# Shaping a nanobody against a bacterial carrier domain

The starting design is a nanobody that lays CDR3 across two helices and a loop of its target, a carrier domain-containing protein from Tritonibacter multivorans. CDR1, CDR2 and the framework meet the target's final helix and its chain ends.

Target: MVTTSLAETAVYEILTEFAEEWGLDDLELTGSTTLKCDMGFESTDIMQLFLGLQEAFPSVKIPFQNLIMTDGKFVEDVTVQEVIAFVNREIAGSFSPA

Starting design: QVQLQESGGGLVQAGGSLTLSCAVSGLISSVNSVGWFRQAPGKEREFVAAIVLYDGTTYYTDSVKGRFTISRDNAKNTVFLQMNSLKPEDTAVYYCAARAVERVSGTRIYEPKYYWGQGTQVTVSS

In silico complex, binder last:
């Protein structure tokens, strides 16, 4: 059973657009790629990524502060895999079919 | 997009055990939760159990806690419902259901959608 694919698709689509816009054609996006160090994200770019992800999953409130803060401190960087895992956890909703 | 096939139903005496299986196929990458519902004659369909595929979290309705166990085999794309200490009140058609989060065509928006199997009859005799 696949456990990571949906958030992965959404995250890579947005990151690929950033890479295309910034001319990062040679950068291979993998789970170990970091947003700040490898992709050159500034804080506003991270917020734009989060907005794009929240807009992609409007039925779920995604608390992105929990991804970028640990023990009350901002993390220095995040990997693509960390973003994917976080979104996967948050889009798993109540099992409540109509 | 997602197909579910239940198996393992049948007739069993009270106190007995059965294992239901739900094989998941199609666009399985979109599925984030799988669960079981049941419907007894003349009653509404009710939730029985579910498993969140991301982290393995399980949920059960109160009447089956301690007796039923939901589990999965990711290699086989199959979810199981182990039913122990069965009672006549457990008699119902059992349905597998999957919650998939799917892209709305022509957008970047993902929305939950539910898929249902055909059901398998479980009959518990006294």
């Amino acid at each position: 059973m696949v456990t990571t694919s949906l958030a992965e698709t959404a995250v890579y689509e947005i990151l690929t657009e950033f890479a295309e816009e910034w001319g990062l054609d040679d950068l291979e996006l993998t789970g170990s790629t970091t947003l700040k160090c490898d992709m050159g994200f500034e804080s506003t770019d991270i917020m734009q990524l989060f907005l794009g992800l929240q807009e992609a999953f409007p039925s779920v409130k995604i608390p992105f502060q929990n991804l970028i803060m640990t023990d009350g401190k901002f993390v220095e960087d995040v990997t693509v895999q960390e973003v994917i895992a976080f979104v996967n956890r948050e889009i798993a909703g109540s099992f409540s079919p109509a | 997009q997602v197909q579910l096939q239940e198996s393992g139903g049948g007739l069993v005496q009270a106190g007995g055990s059965l294992t239901l299986s739900c094989a998941v196929s199609g666009l399985i990458s979109s599925v984030n939760s799988v669960g079981w519902f049941r419907q007894a004659p003349g009653k509404e369909r009710e939730f029985v159990a579910a498993i969140v595929l991301y982290d393995g979290t399980t949920y059960y309705t109160d009447s089956v806690k301690g007796r039923f166990t939901i589990s999965r085999d990711n290699a086989k794309n199959t979810v199981f419902l182990q039913m122990n200490s069965l009672k006549p009140e457990d008699t119902a058609v059992y349905y597998c259901a999957a919650r998939a989060v799917e892209r709305v065509s022509g957008t970047r928006i993902y929305e939950p959608k539910y898929y249902w199997g055909q059901g398998t009859q479980v009959t518990v005799s006294s």

All structures and outcomes here come from a structural model: they are plausible predictions, untested by experiment. Numbering is sequential along each chain, with no antibody scheme. Every change is in the binder. Each mutant is built on and compared with the baseline, the best design so far, and is dropped unless stated otherwise.

## CDR1 and CDR3

What does Gly35Val do, where CDR1's glycine just grazes target Phe95?

Result: It is expected to hurt. Valine reaches Phe95, but contacts with target Met1 and Ala85 disappear, so the added bulk may displace the binder.

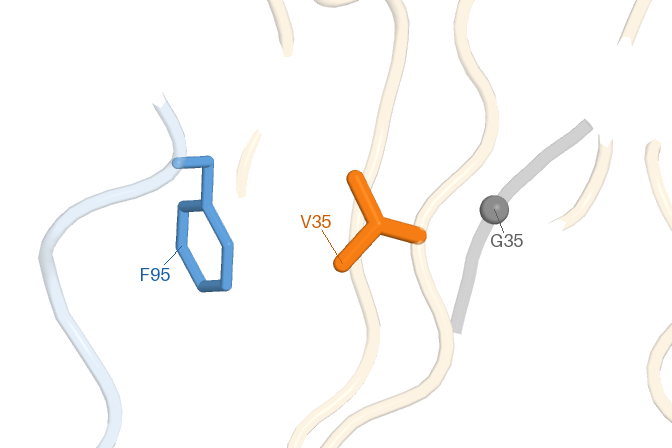
Gly35Val beside target Phe95, with the old side chain gray, the new one orange and target residues blue. Each close-up shows one of several predicted models, with close polar atoms joined by dashes; the description keeps to bonds found in a majority of the models.

How does Val104Ile/Pro112Leu fare in CDR3, where Val104 has no lasting contact and Pro112 rests against target Ser59?

Result: The modelled interaction gets stronger, and this becomes the baseline. Leu112 reaches the target's hydrophobic Val60 and Ile91, while binder Asn32 gains hydrogen bonds to target Asn88. Ile104 stays clear, making leucine the likelier contributor, though neither change is tested alone.

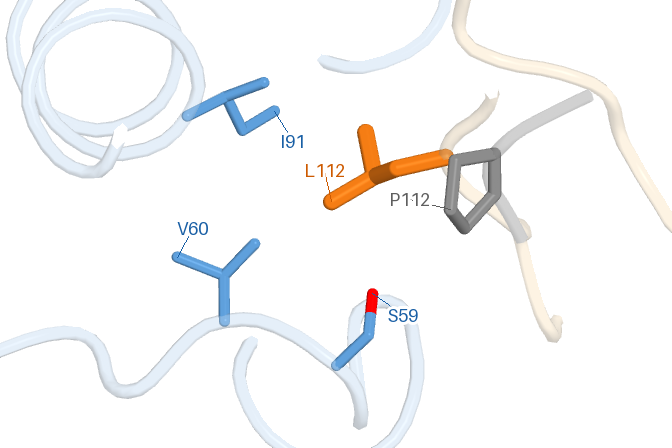
Pro112Leu with target Ser59, Val60 and Ile91.

## CDR2 and its neighbours along the final helix

What about Val52Asp, at a CDR2 valine lying against target Asn88, Arg89 and Ala92?

Result: The modelled interaction weakens. Aspartate keeps only Ala92, forming no salt bridge with Arg89, and binder Asn32 loses its contacts. Partly burying a charge is probably costly here.

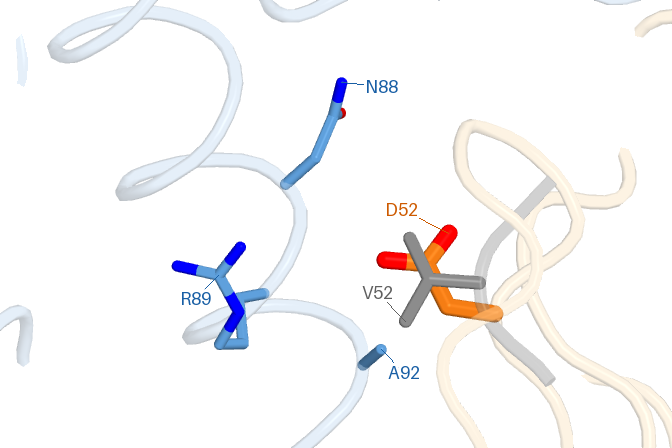
Val52Asp with target Asn88, Arg89 and Ala92.

Does Tyr54His matter, given that this CDR2 ring covers target Ile84, Ala85 and Asn88?

Result: Little difference is predicted. Histidine keeps those contacts, touches target Ser5 and hydrogen-bonds to Asn88, so either ring seems adequate.

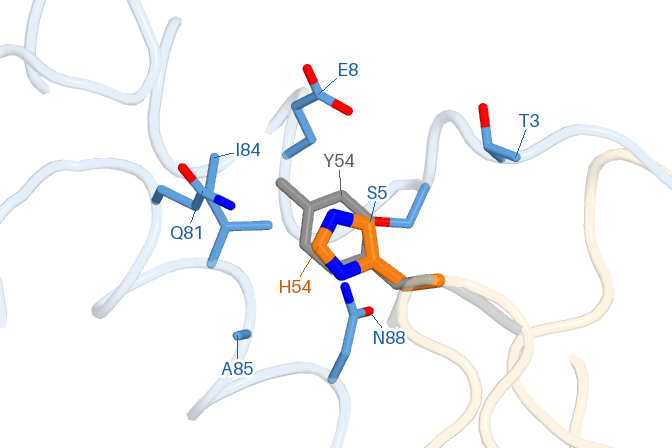
Tyr54His with target Ser5, Ile84, Ala85 and Asn88.

What follows from Asn32Trp/Leu112Val, when Asn32 bonds to target Asn88 and touches Ile91, and Leu112 meets target Val60 and Ile91?

Result: The pair is expected to hurt badly. Tryptophan spreads onto target Ser5 and Leu6 but loses the hydrogen bonds, and the shorter valine no longer reaches Ile91. Either loss could be responsible.

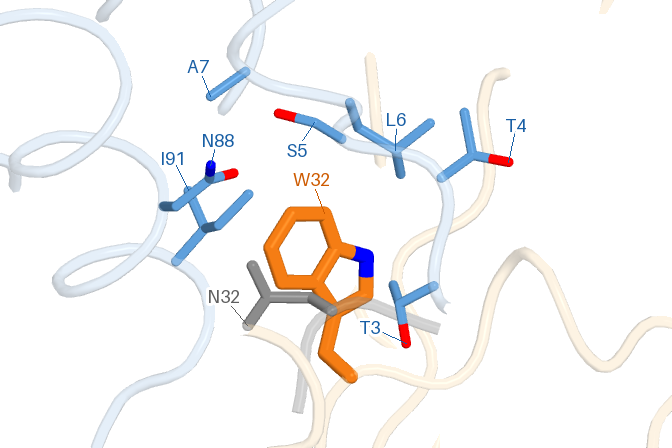
Asn32Trp with target Ser5, Leu6, Asn88 and Ile91.

And Tyr54Val/Arg108Gly, replacing the ring over target Ile84, Ala85 and Asn88 and a CDR3 arginine paired with target Glu13 and Glu17?

Result: The modelled interaction gets far weaker, and the binder cannot be placed reliably. Removing both ring and charge plausibly loosens separate footholds, in unknown proportions.

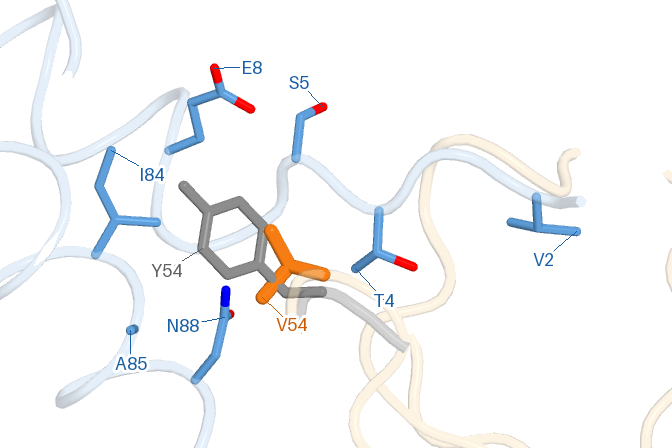
Tyr54Val with target Ile84, Ala85 and Asn88.

## Around target Pro58 and Phe95

How does Ile109Pro affect CDR3, whose isoleucine leans on target Pro58?

Result: It is expected to hurt. Proline keeps Pro58 and adds target Ala56, so the contacts do not explain this; its rigid backbone may strain the loop.

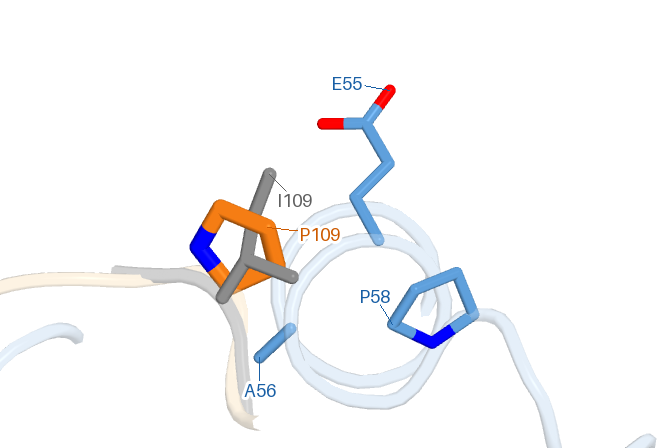
Ile109Pro with target Glu55, Ala56 and Pro58.

What happens with Ser33Tyr/Ala50Met, where CDR1's Ser33 touches target Ala92 and Phe95, and CDR2's Ala50 skims Phe95?

Result: A large weakening is predicted, with no dependable binding position. The larger side chains may together crowd the space for Phe95.

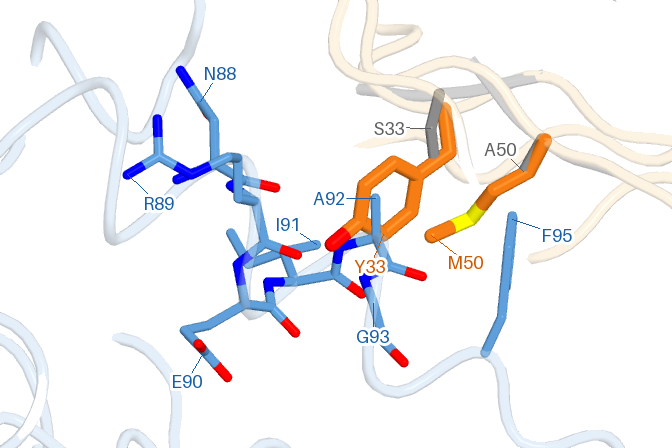
Ser33Tyr/Ala50Met laid onto the baseline's pose, with target Ala92 and Phe95.

Where does Asp55Glu/Leu112Phe lead, with CDR2's Asp55 salt-bridged to target Arg89 and Leu112 against target Val60 and Ile91?

Result: The modelled interaction gets weaker. Glu55 only brushes Arg89. Phe112 keeps leucine's partners and adds target Ser59, but binder Asn32 loses its contacts, perhaps because the ring shifts the fit.

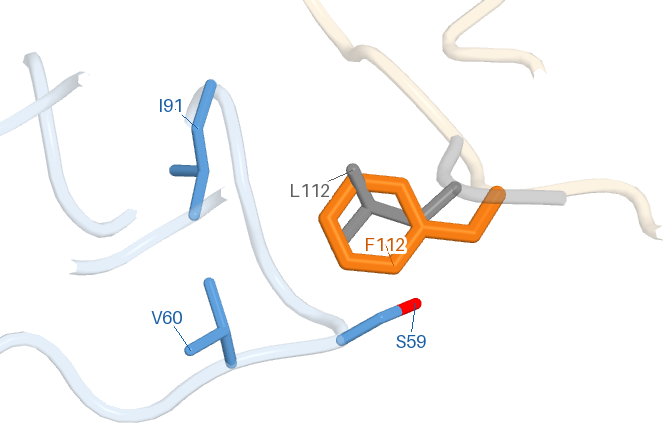
Leu112Phe with target Ser59, Val60 and Ile91.

## The CDR2 loop

What if Asp55Tyr puts a ring in place of the aspartate paired with target Arg89?

Result: This is expected to hurt. Tyrosine hydrogen-bonds to the target backbone at Ala85 and Arg89, which apparently cannot offset losing the salt bridge and binder Asn32's contacts.

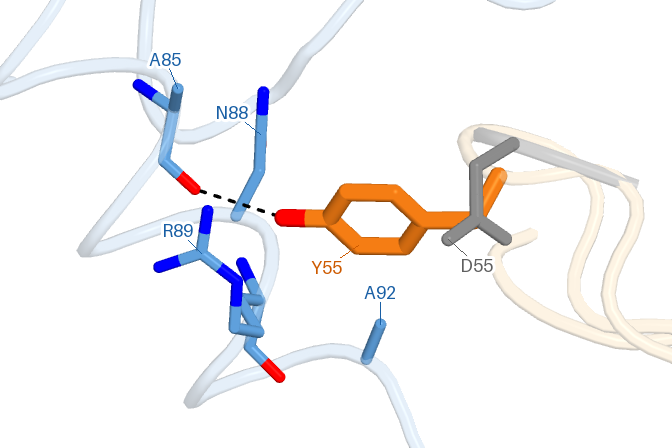
Asp55Tyr with target Ala85, Asn88 and Arg89, the old binder laid onto the new pose.

Does Leu53Ser make a difference, given that the leucine touches target Met1?

Result: The prediction is essentially unchanged. Serine only skims target Met1 and Thr3, and the framework loses some contact with Met1, suggesting that this chain end contributes little.

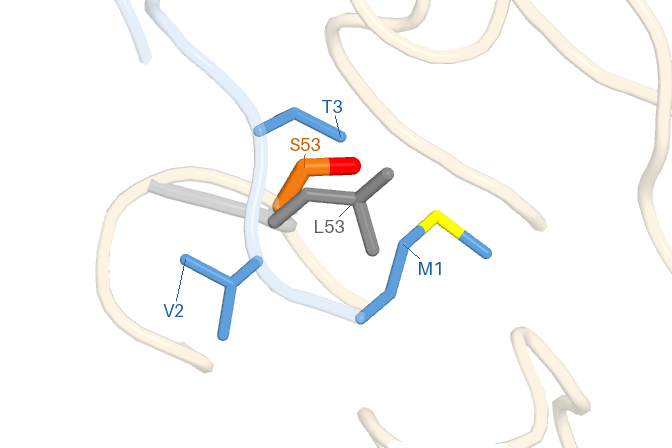
Leu53Ser with target Met1, Val2 and Thr3.

How about Thr57Asp, at a threonine resting against target Arg89?

Result: The modelled interaction weakens. Aspartate finds no lasting partner, and binder Asn32 again loses its contacts. A nearby opposite charge seems insufficient without suitable geometry.

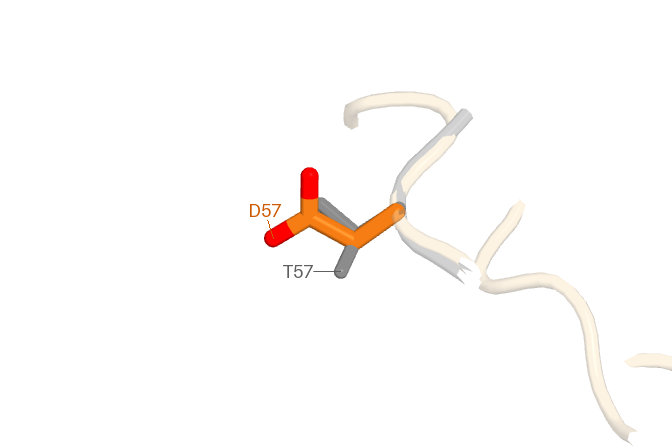
Thr57Asp, with the old binder laid onto the new pose and no target residue near enough to draw.

What does Asp55Glu do alone, lengthening the acid paired with target Arg89?

Result: It is expected to be about neutral. Glutamate preserves the salt bridge, which points to Phe112 as the likelier problem in Asp55Glu/Leu112Phe.

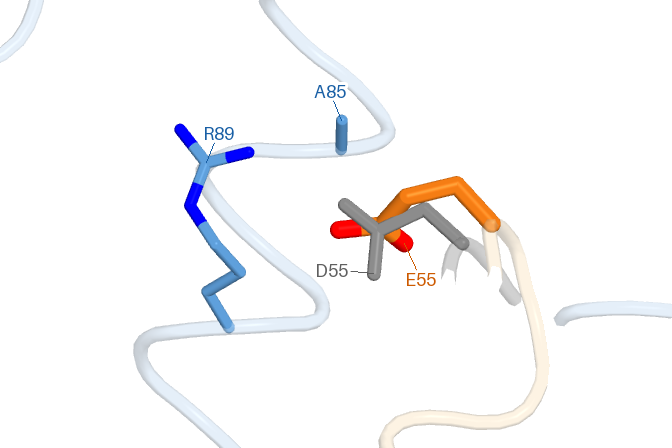
Asp55Glu with target Ala85 and Arg89.

## Polar and hydrophobic contacts across the three loops

How does Asn32Met/Arg103Glu fare, when Asn32 bonds to target Asn88 and touches Ile91, and CDR3's Arg103 pairs with target Glu13?

Result: The modelled interaction becomes much weaker, leaving the binder's placement uncertain. Methionine cannot reproduce the amide's hydrogen bonds, and glutamate should repel Glu13; their effects cannot be separated.

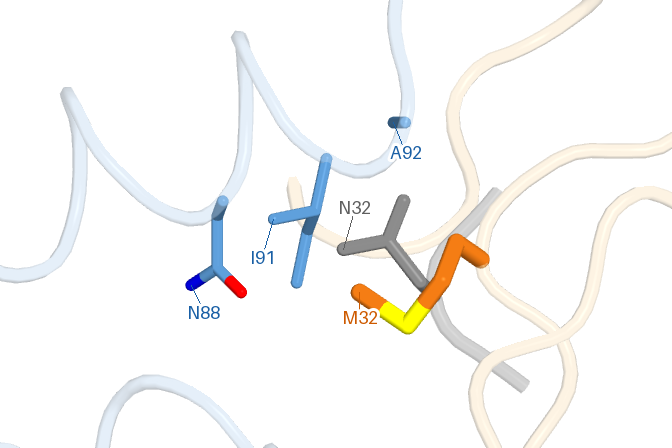
Asn32Met with target Asn88, Ile91 and Ala92.

What comes of Arg99Leu, where CDR3's arginine hydrogen-bonds to target Ser94 and the Ile91 backbone, and lies against Phe95?

Result: It is expected to help, and joins the baseline. Leucine nestles against Ile91 and Phe95, while binder Tyr114 gains a hydrogen bond to the Ser94 backbone. This hydrophobic patch probably suits a nonpolar side chain better than a partly buried charge.

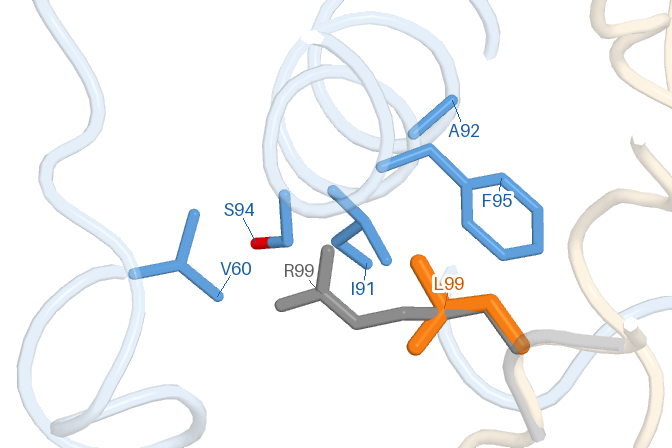
Arg99Leu with target Val60, Ile91, Ser94 and Phe95.

What does Asp55Ser do at the salt bridge with target Arg89?

Result: The modelled interaction gets weaker. Serine makes no lasting contact, and binder Asn32 loses its bond to target Asn88's backbone. The missing negative charge is the likely cause.

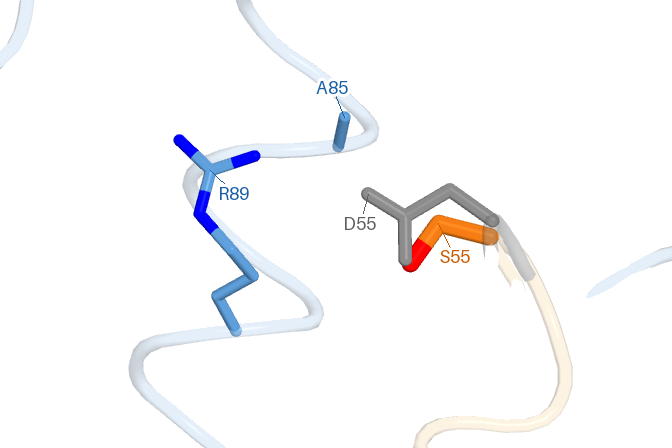
Asp55Ser with target Ala85 and Arg89.

And Asp55Ser/Tyr110His, altering both Arg89's partner and a CDR3 tyrosine set among target Leu6, Ala10, Ala56 and Phe57?

Result: This is expected to hurt greatly. Ser55 again has no partner; histidine adds a hydrogen bond to Ala56's backbone but loses Ala10. The drop exceeds that of Asp55Ser alone, suggesting this pocket prefers the larger, more hydrophobic ring.

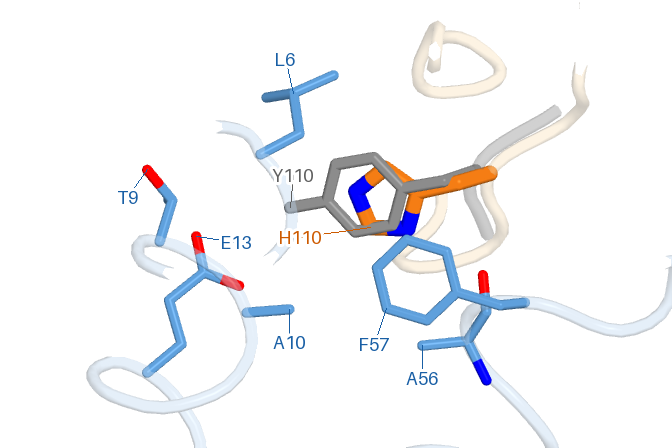
Tyr110His with target Leu6, Ala10, Ala56 and Phe57.

How does Tyr114Asn play out in CDR3, where tyrosine touches target Phe95 and bonds to Ser94's backbone?

Result: The modelled interaction holds roughly level. Asparagine bonds to target Ser96's backbone instead, and binder Ala50 closes on Phe95 as other contacts there fade, perhaps compensating.

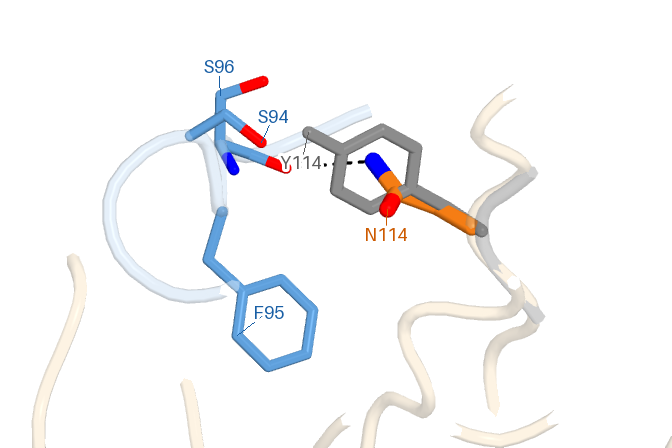
Tyr114Asn with target Ser94, Phe95 and Ser96.

What about Ile28Met/Asp55Tyr, with CDR1's Ile28 touching target Met1 and Asp55 paired with target Arg89?

Result: The modelled interaction weakens sharply. Met28 finds no steady partner, and Tyr55 sits against target Ile84, Ala85 and Asn88, the patch binder Tyr54 had covered. Losing the salt bridge probably contributes, but methionine's share is unclear.

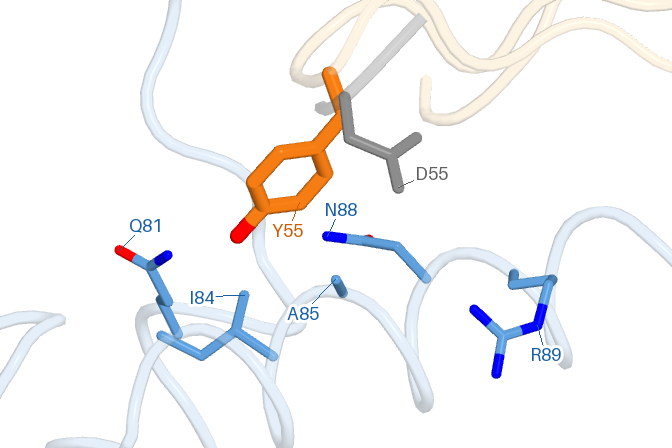
Asp55Tyr with target Ile84, Ala85, Asn88 and Arg89.

## What the target wants

The best design carries Arg99Leu/Val104Ile/Pro112Leu. Its modelled interaction is far stronger than the starting design's, though the interface is predicted with only moderate confidence.

Final design: QVQLQESGGGLVQAGGSLTLSCAVSGLISSVNSVGWFRQAPGKEREFVAAIVLYDGTTYYTDSVKGRFTISRDNAKNTVFLQMNSLKPEDTAVYYCAALAVERISGTRIYELKYYWGQGTQVTVSS

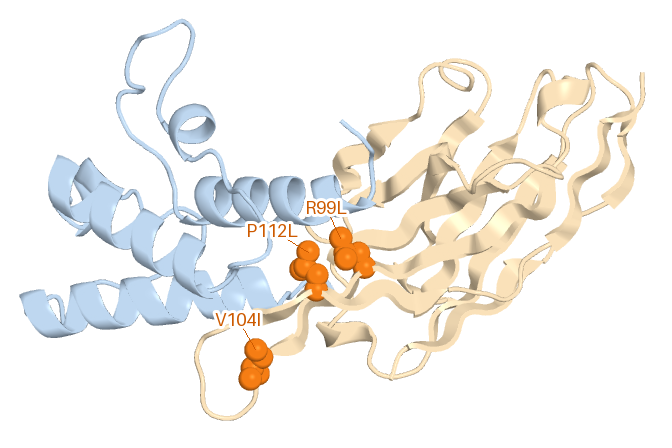
The final complex, with the target pale blue, the binder pale orange and changed side chains as orange spheres.

The predictions favor a hydrophobic centre: leucines at binder positions 99 and 112 covering target Val60, Ile91 and Phe95, and Tyr110 in the pocket by target Leu6 and Phe57. Around it they favor an acid at binder position 55 for target Arg89, with Val52, Thr57 and a ring at 54 along the same helix.

Binder Asn32, bonded to target Asn88, and Arg103 and Arg108, facing target Glu13 and Glu17, also look worth keeping, although they are changed only in pairs. Binder positions 53 and 114 appear tolerant.

The predictions disfavor extra bulk at binder positions 33, 35 and 50 around target Phe95, aspartate at 52 or 57, proline at 109, and probably valine or phenylalanine at 112.